User: The target is a pectinesterase inhibitor domain-containing protein from Escallonia, and the binder is a 74-residue minibinder.

Target sequence: MAFGNYKSFSLVFLAVAALAFASNDAEAQVNPFCNTATDKALCTSMVNEAKTQKEATVNAISFTLEKAKLMKPMVDGLMGTLPKILSLVSKDSLVQTCNDNYESTVDDLAGAIEDINTGDKFNSVPTKLSAVGLTDCADSLKDFNVVSPLGKLNDEINNYASSCLAVARQITSACKHGYEDFVSCGCFDWPSISVASEP

Starting binder: NEEERKAAIRLLVKRLMKIRRALEAVAKSKGHGSPRQRRKLLSQLRRALKLVRRLTPEEQAKFRRDYREARAKQ

What is the site like?

Expert: Every structure and binding outcome here is computed rather than measured. The site is mostly helical, with a hydrophobic patch around target L86, V89 and F144 and an acidic stretch including D100, E103 and D107. The binder's first helix covers much of the patch, and its second faces the acids.

User: Is the K40R variant an improvement over the starting binder?

Expert: Yes, a predicted improvement, so it becomes the best design so far. On helix 2, K40 forms salt bridges with target E103 and D107. Arginine keeps the D107 bridge, lies against E103, S104 and D107, and hydrogen-bonds to S104, probably helped by its broader charged tip. The pose shifts, and binder R36 pairs with target E114.

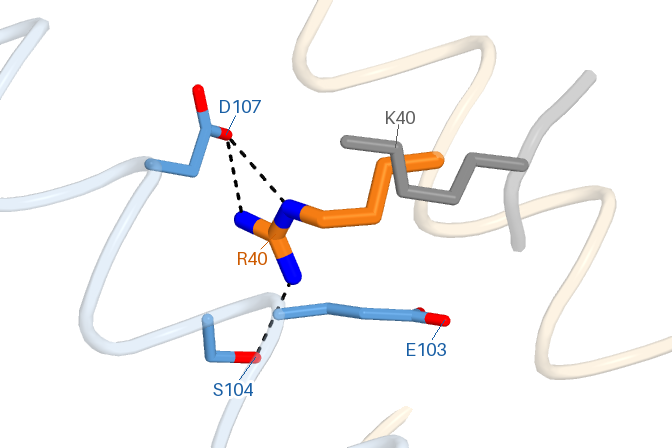
K40R beside target E103, S104 and D107, with the old side chain gray, the new one orange and target residues blue. Only one of the repeated predictions is pictured each time, with dashes for its possible hydrogen bonds; some don't hold up in repeat predictions, and the text doesn't count them.

User: Is R47N+A48Q+R54Q favourable or unfavourable for binding?

Expert: Neither; it looks neutral in the prediction and is not kept. On helix 2, position 47 trades salt bridges with target D100 and E103 for contact with Q96, while position 48 loses a marginal touch. Q54 replaces the bridge to target D92 with a hydrogen bond and meets V89. A new bridge from binder R15 to target D136 may offset the losses.

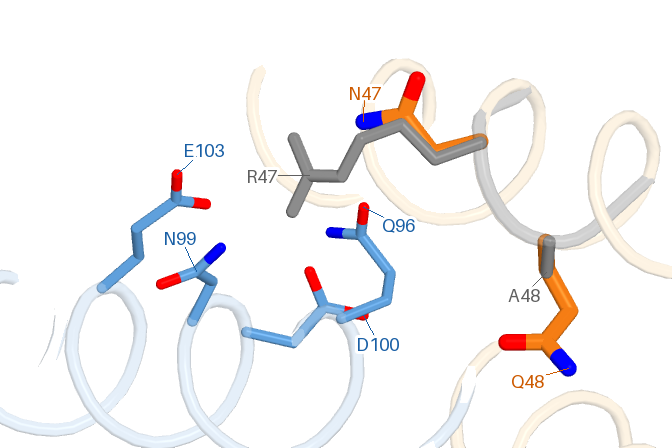
R47N+A48Q near target Q96, D100 and E103.

User: Does E4R bind more tightly or more loosely than the best design so far?

Expert: Far more loosely, by prediction, so E4 stays. This helix 1 glutamate hydrogen-bonds to target S87 and S90 and rests against L86 and F144. The variant has no reliable pose, plausibly because arginine cannot accept hydrogen bonds as glutamate does.

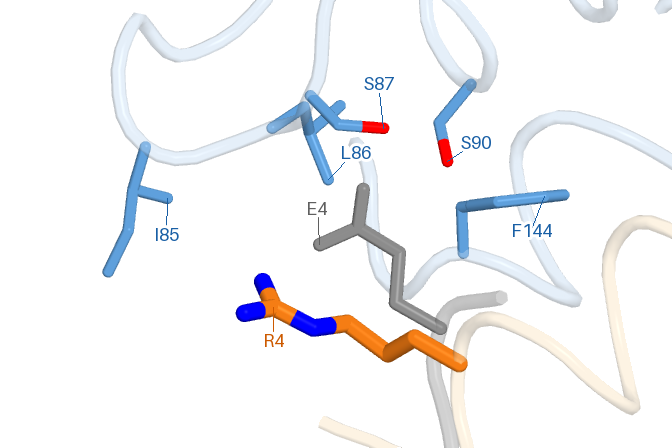
E4R laid onto the earlier pose, near target L86, S87, S90 and F144.

User: What does Q37H+R54N do to affinity?

Expert: It lowers predicted affinity and is dropped. On helix 2, H37 turns a glancing contact with target D107 into a hydrogen bond, but N54 gives up the salt bridge to D92. The short, neutral asparagine may be the cost, though the two changes are not separated.

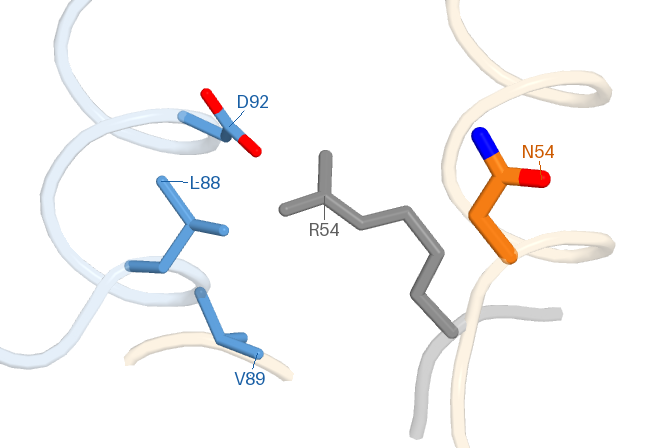
R54N near target L88, V89 and D92.

User: Up, down or flat: binding after A8V+S34A?

Expert: Up, as modelled, and both changes carry forward. A8 on helix 1 only grazes the target, whereas valine sits against target S90 and F144. Position 34 on helix 2 has no lasting contact either way. Better filling of the hydrophobic patch is the likely explanation, although A8V is not tested alone.

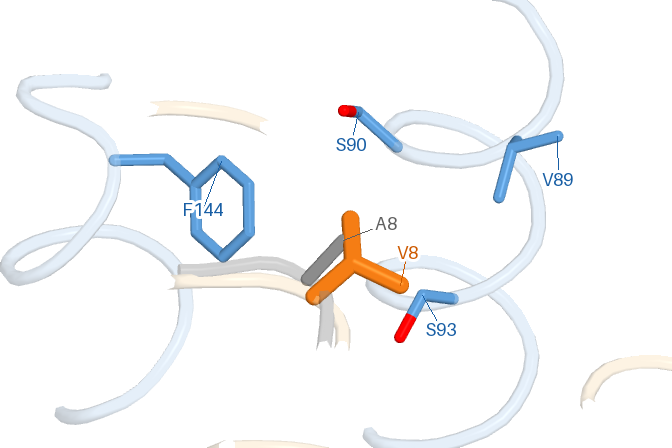
A8V among target V89, S90, S93 and F144.

User: Does R54Q compromise binding relative to the best design so far?

Expert: No, it is predicted to match it, and R54 stays. Glutamine loses the salt bridge to target D92 and only brushes V89 and D92, suggesting that this bridge is dispensable.

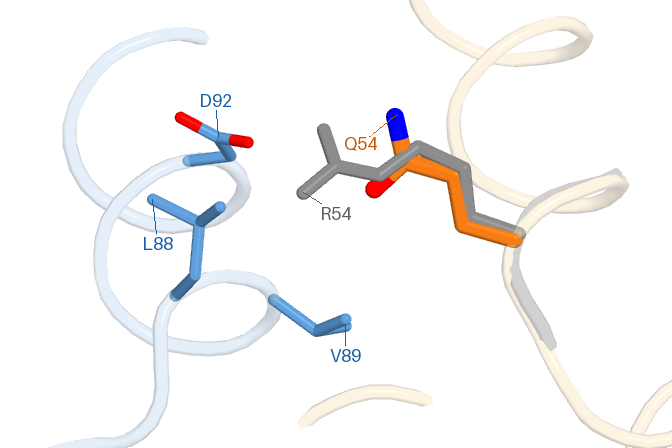
R54Q near target L88, V89 and D92.

User: Is K30G+Y67F an improvement?

Expert: No, it is computed to be on par and is not kept. Glycine removes the contact between loop residue K30 and target F122, apparently at little cost. Position 67 on helix 3 does not engage the target with either ring.

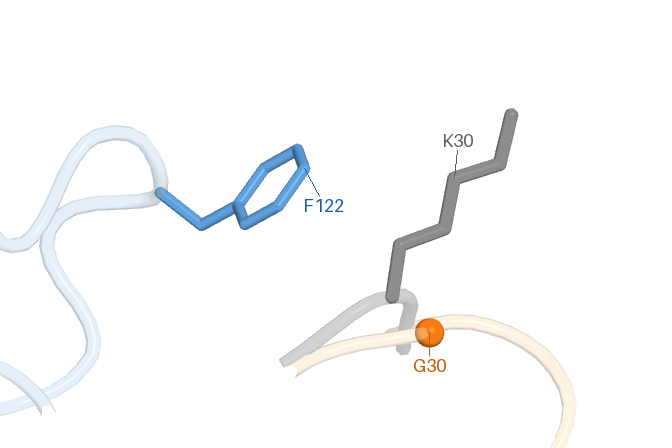
K30G beside target F122.

User: State whether E4Q+V8Y+L55I is favourable or unfavourable.

Expert: Strongly unfavourable in the prediction, so it is discarded. Beforehand, E4 bonds to target S87 and S90, V8 rests on S90 and F144, and loop residue L55 skims V89. The variant cannot be placed with confidence. Losing the charge or crowding the patch with tyrosine could each be responsible.

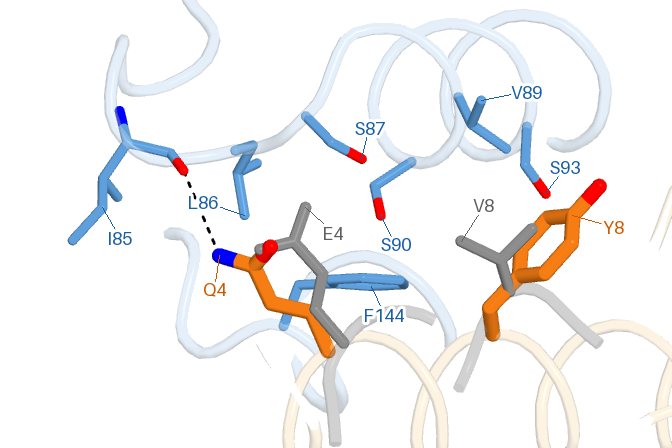
E4Q+V8Y near target S87, V89, S90 and F144.

User: Does G31S+G33N+R47K bind more tightly or more loosely?

Expert: More tightly, by prediction, and all three join the best design so far. The two loop glycines hardly reach the target. Now S31 hydrogen-bonds to target D115 and K128, and N33 to E114, D115, K128 and the G111 backbone. K47 keeps the bridge to target D100 but loses E103. The gain probably comes from small polar side chains engaging this charged surface.

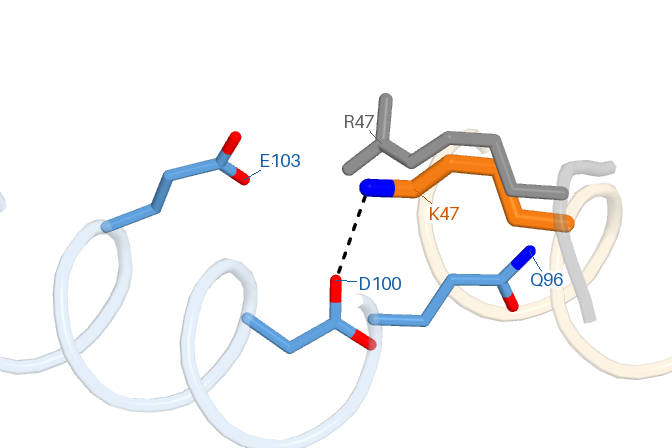
R47K near target Q96, D100 and E103.

User: Tell me what R21F+Q37H+Q44R does to affinity.

Expert: It lowers the expected affinity and is dropped. Position 21 on helix 1 has no steady partner either way, and H37 loses the hydrogen bond to target D108. On helix 2, R44 replaces hydrogen bonds to target D100 and E103 with salt bridges. However, the pose shifts, binder S31 loses its bonds, and binder K14 parts from target D143. These losses may outweigh the added charge pairs.

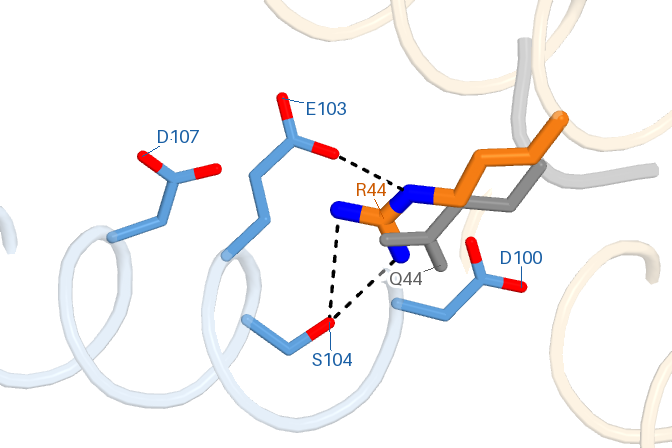
Q44R among target D100, E103, S104 and D107.

User: Is binding up, down or flat after K30G+Q37M+L45R?

Expert: Flat, as modelled, so nothing carries forward. M37 exchanges the hydrogen bond to target D108 for packing against D107 and K128, perhaps an even trade. Position 30 remains marginal, and position 45 on helix 2 makes no lasting contact.

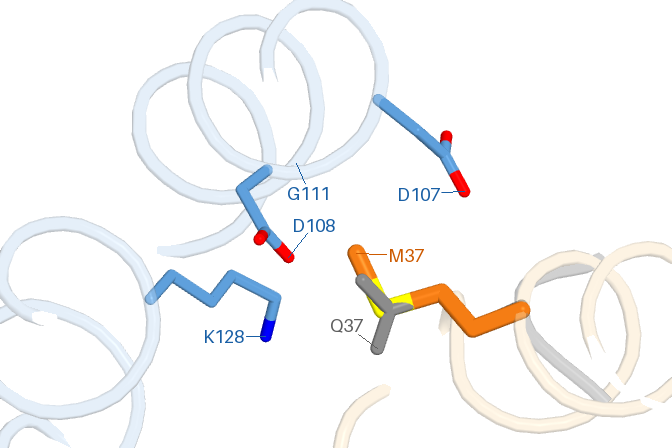
Q37M near target D107, D108 and K128.

User: Does V8L+A48T compromise binding?

Expert: No, predicted binding matches the best design so far, which stays. V8 touches target V89, S90 and F144, while leucine keeps only V89, and T48 loses a faint contact with Q96. A new salt bridge from binder R10 to target D143 may compensate.

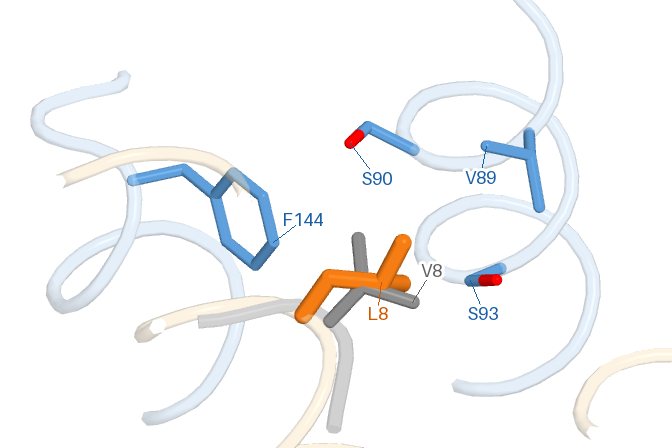
V8L among target V89, S90, S93 and F144.

User: Is A7R+L11H+R40L an improvement?

Expert: No, it is predicted to be on par and is not kept. On helix 1, R7 retains alanine's contact with target F144 and bonds to the D143 backbone. H11 keeps most of leucine's packing, losing target L94 but hydrogen-bonding to S93 and T97. L40 still lies against target E103 and D107, without arginine's polar bonds. Gains and losses may cancel.

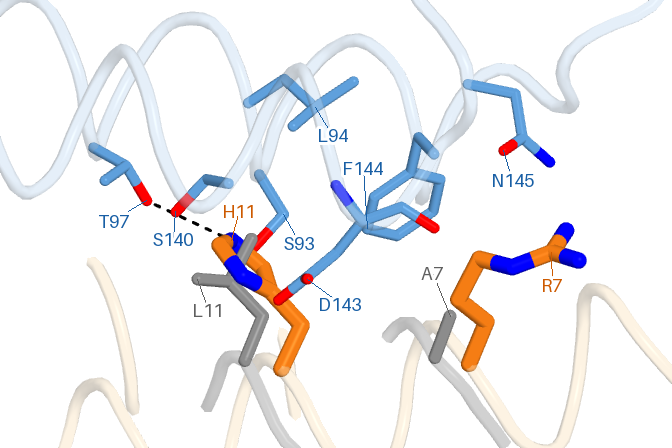
L11H+A7R near target S93, T97, D143 and F144.

User: Is H32P+N33Q+K47Q favourable or unfavourable?

Expert: Neither; it is modelled as neutral and is set aside. In the loop, proline removes H32's hydrogen bonds to target D120, while Q33, also an amide, keeps all of asparagine's partners. Q47 loses the bridge to target D100. The contacts do not explain why these losses cost so little.

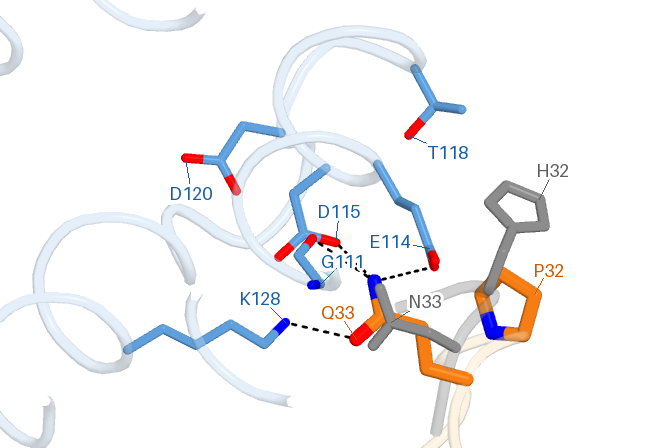
N33Q+H32P near target E114, D115, D120 and K128.

User: Would R15Y+K47T bind more tightly or more loosely?

Expert: Much more loosely, by prediction, so it is discarded. R15 on helix 1 hydrogen-bonds to target Q96, lies along T97 and, like K47, bridges to D100. The variant yields no dependable pose. Since other variants tolerate a neutral residue at 47, the likelier cause is losing R15, or both charges together.

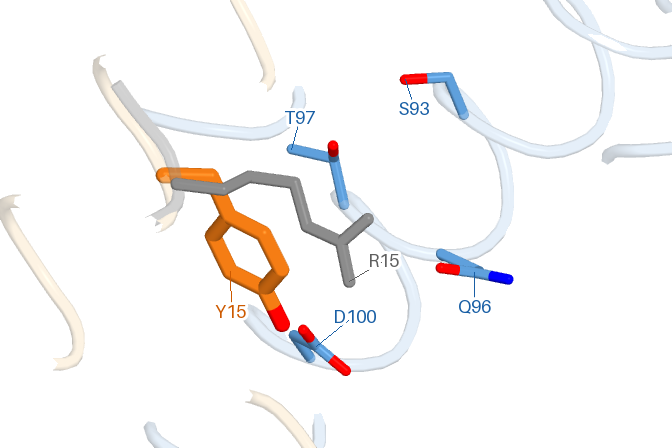
R15Y laid onto the earlier pose, near target Q96, T97 and D100.

User: What does E3A do to affinity?

Expert: It leaves predicted affinity unchanged, and E3 stays. Neither side chain at this helix 1 position holds a target contact, which probably explains the indifference.

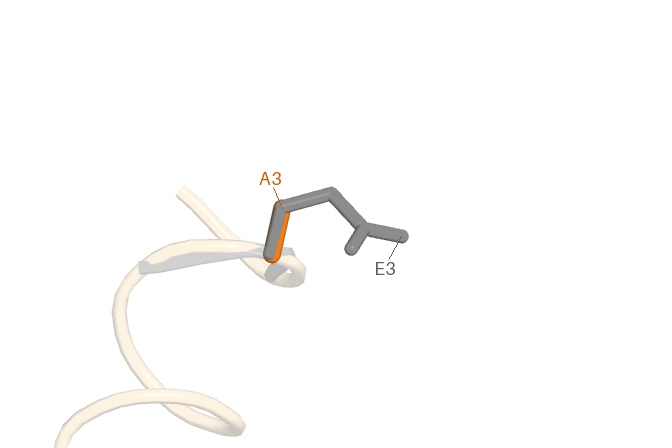
E3A, with no target residue close enough to be drawn.

User: Up, down or flat after E4L+N33W+Q44N?

Expert: Down, as computed, so it is dropped. L4 still touches target L86 but cannot hydrogen-bond to S87 or S90. W33 packs broadly and bonds to target D107, giving up asparagine's network. The shorter N44 touches target D100 but loses the bonds to D100, E103 and S104. Lost hydrogen bonds seem the likely cause, with no single change isolated.

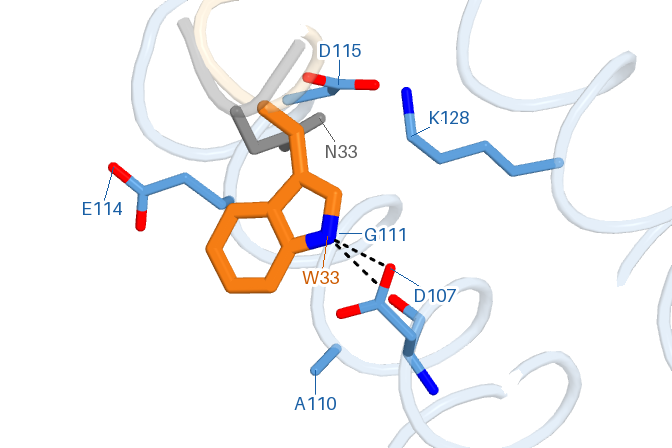
N33W near target D107, G111, E114 and K128.

User: Does A7V compromise binding?

Expert: No, it is expected to bind about as well, and A7 stays. Valine keeps the contact with target F144 and adds D143, but binder K14 loses its bridge to D143, possibly cancelling any benefit.

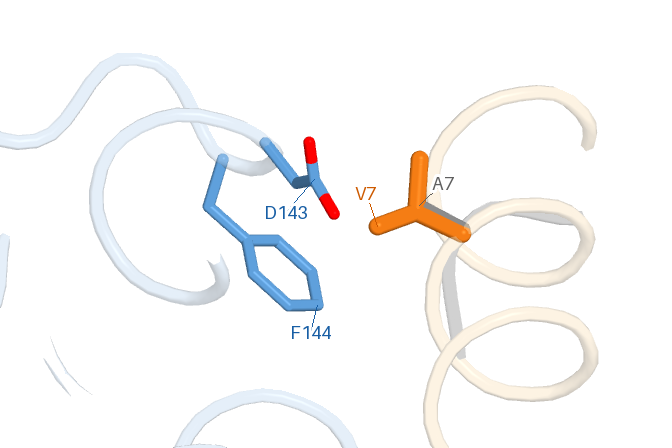
A7V beside target D143 and F144.

User: Which design is best overall?

Expert: The one carrying A8V+G31S+G33N+S34A+K40R+R47K. It is predicted to bind far better than the start, with a confidently modelled interface.

Final binder: NEEERKAVIRLLVKRLMKIRRALEAVAKSKSHNAPRQRRRLLSQLRKALKLVRRLTPEEQAKFRRDYREARAKQ

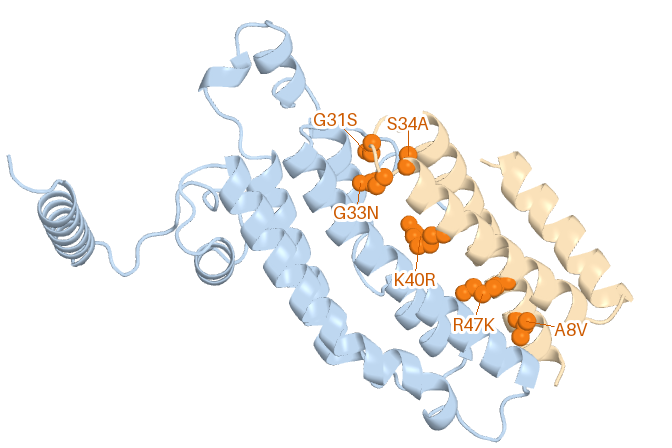
The whole final complex, with the target pale blue, the binder pale orange and side chains that differ from the start as orange spheres.

User: What does this target want from a binder?

Expert: On helix 1, the predictions favor glutamate at 4 to bond with target S87 and S90, and compact nonpolar residues at 7, 8 and 11 around target F144, though 7 and 11 tolerate polar replacements in one combination. Binder K14, R15 and K18 supply positive partners for target D143, D100 and D136.

In the loop, they favor serine at 31 and an amide at 33, facing target D115 and K128. On helix 2, they favor arginine over lysine at 40, with R36 and Q44 also meeting the acidic stretch and L51 resting on target D92, S93 and Q96. Binder positions 47 and 54 appear more forgiving.

The predictions argue against reversing the charge at 4 and, less certainly because the changes come in groups, against tyrosine at 8, removing the charges at 15 and 47 together, or replacing Q44. Extra bulk or salt bridges seem to offer little when existing hydrogen bonds are lost in exchange.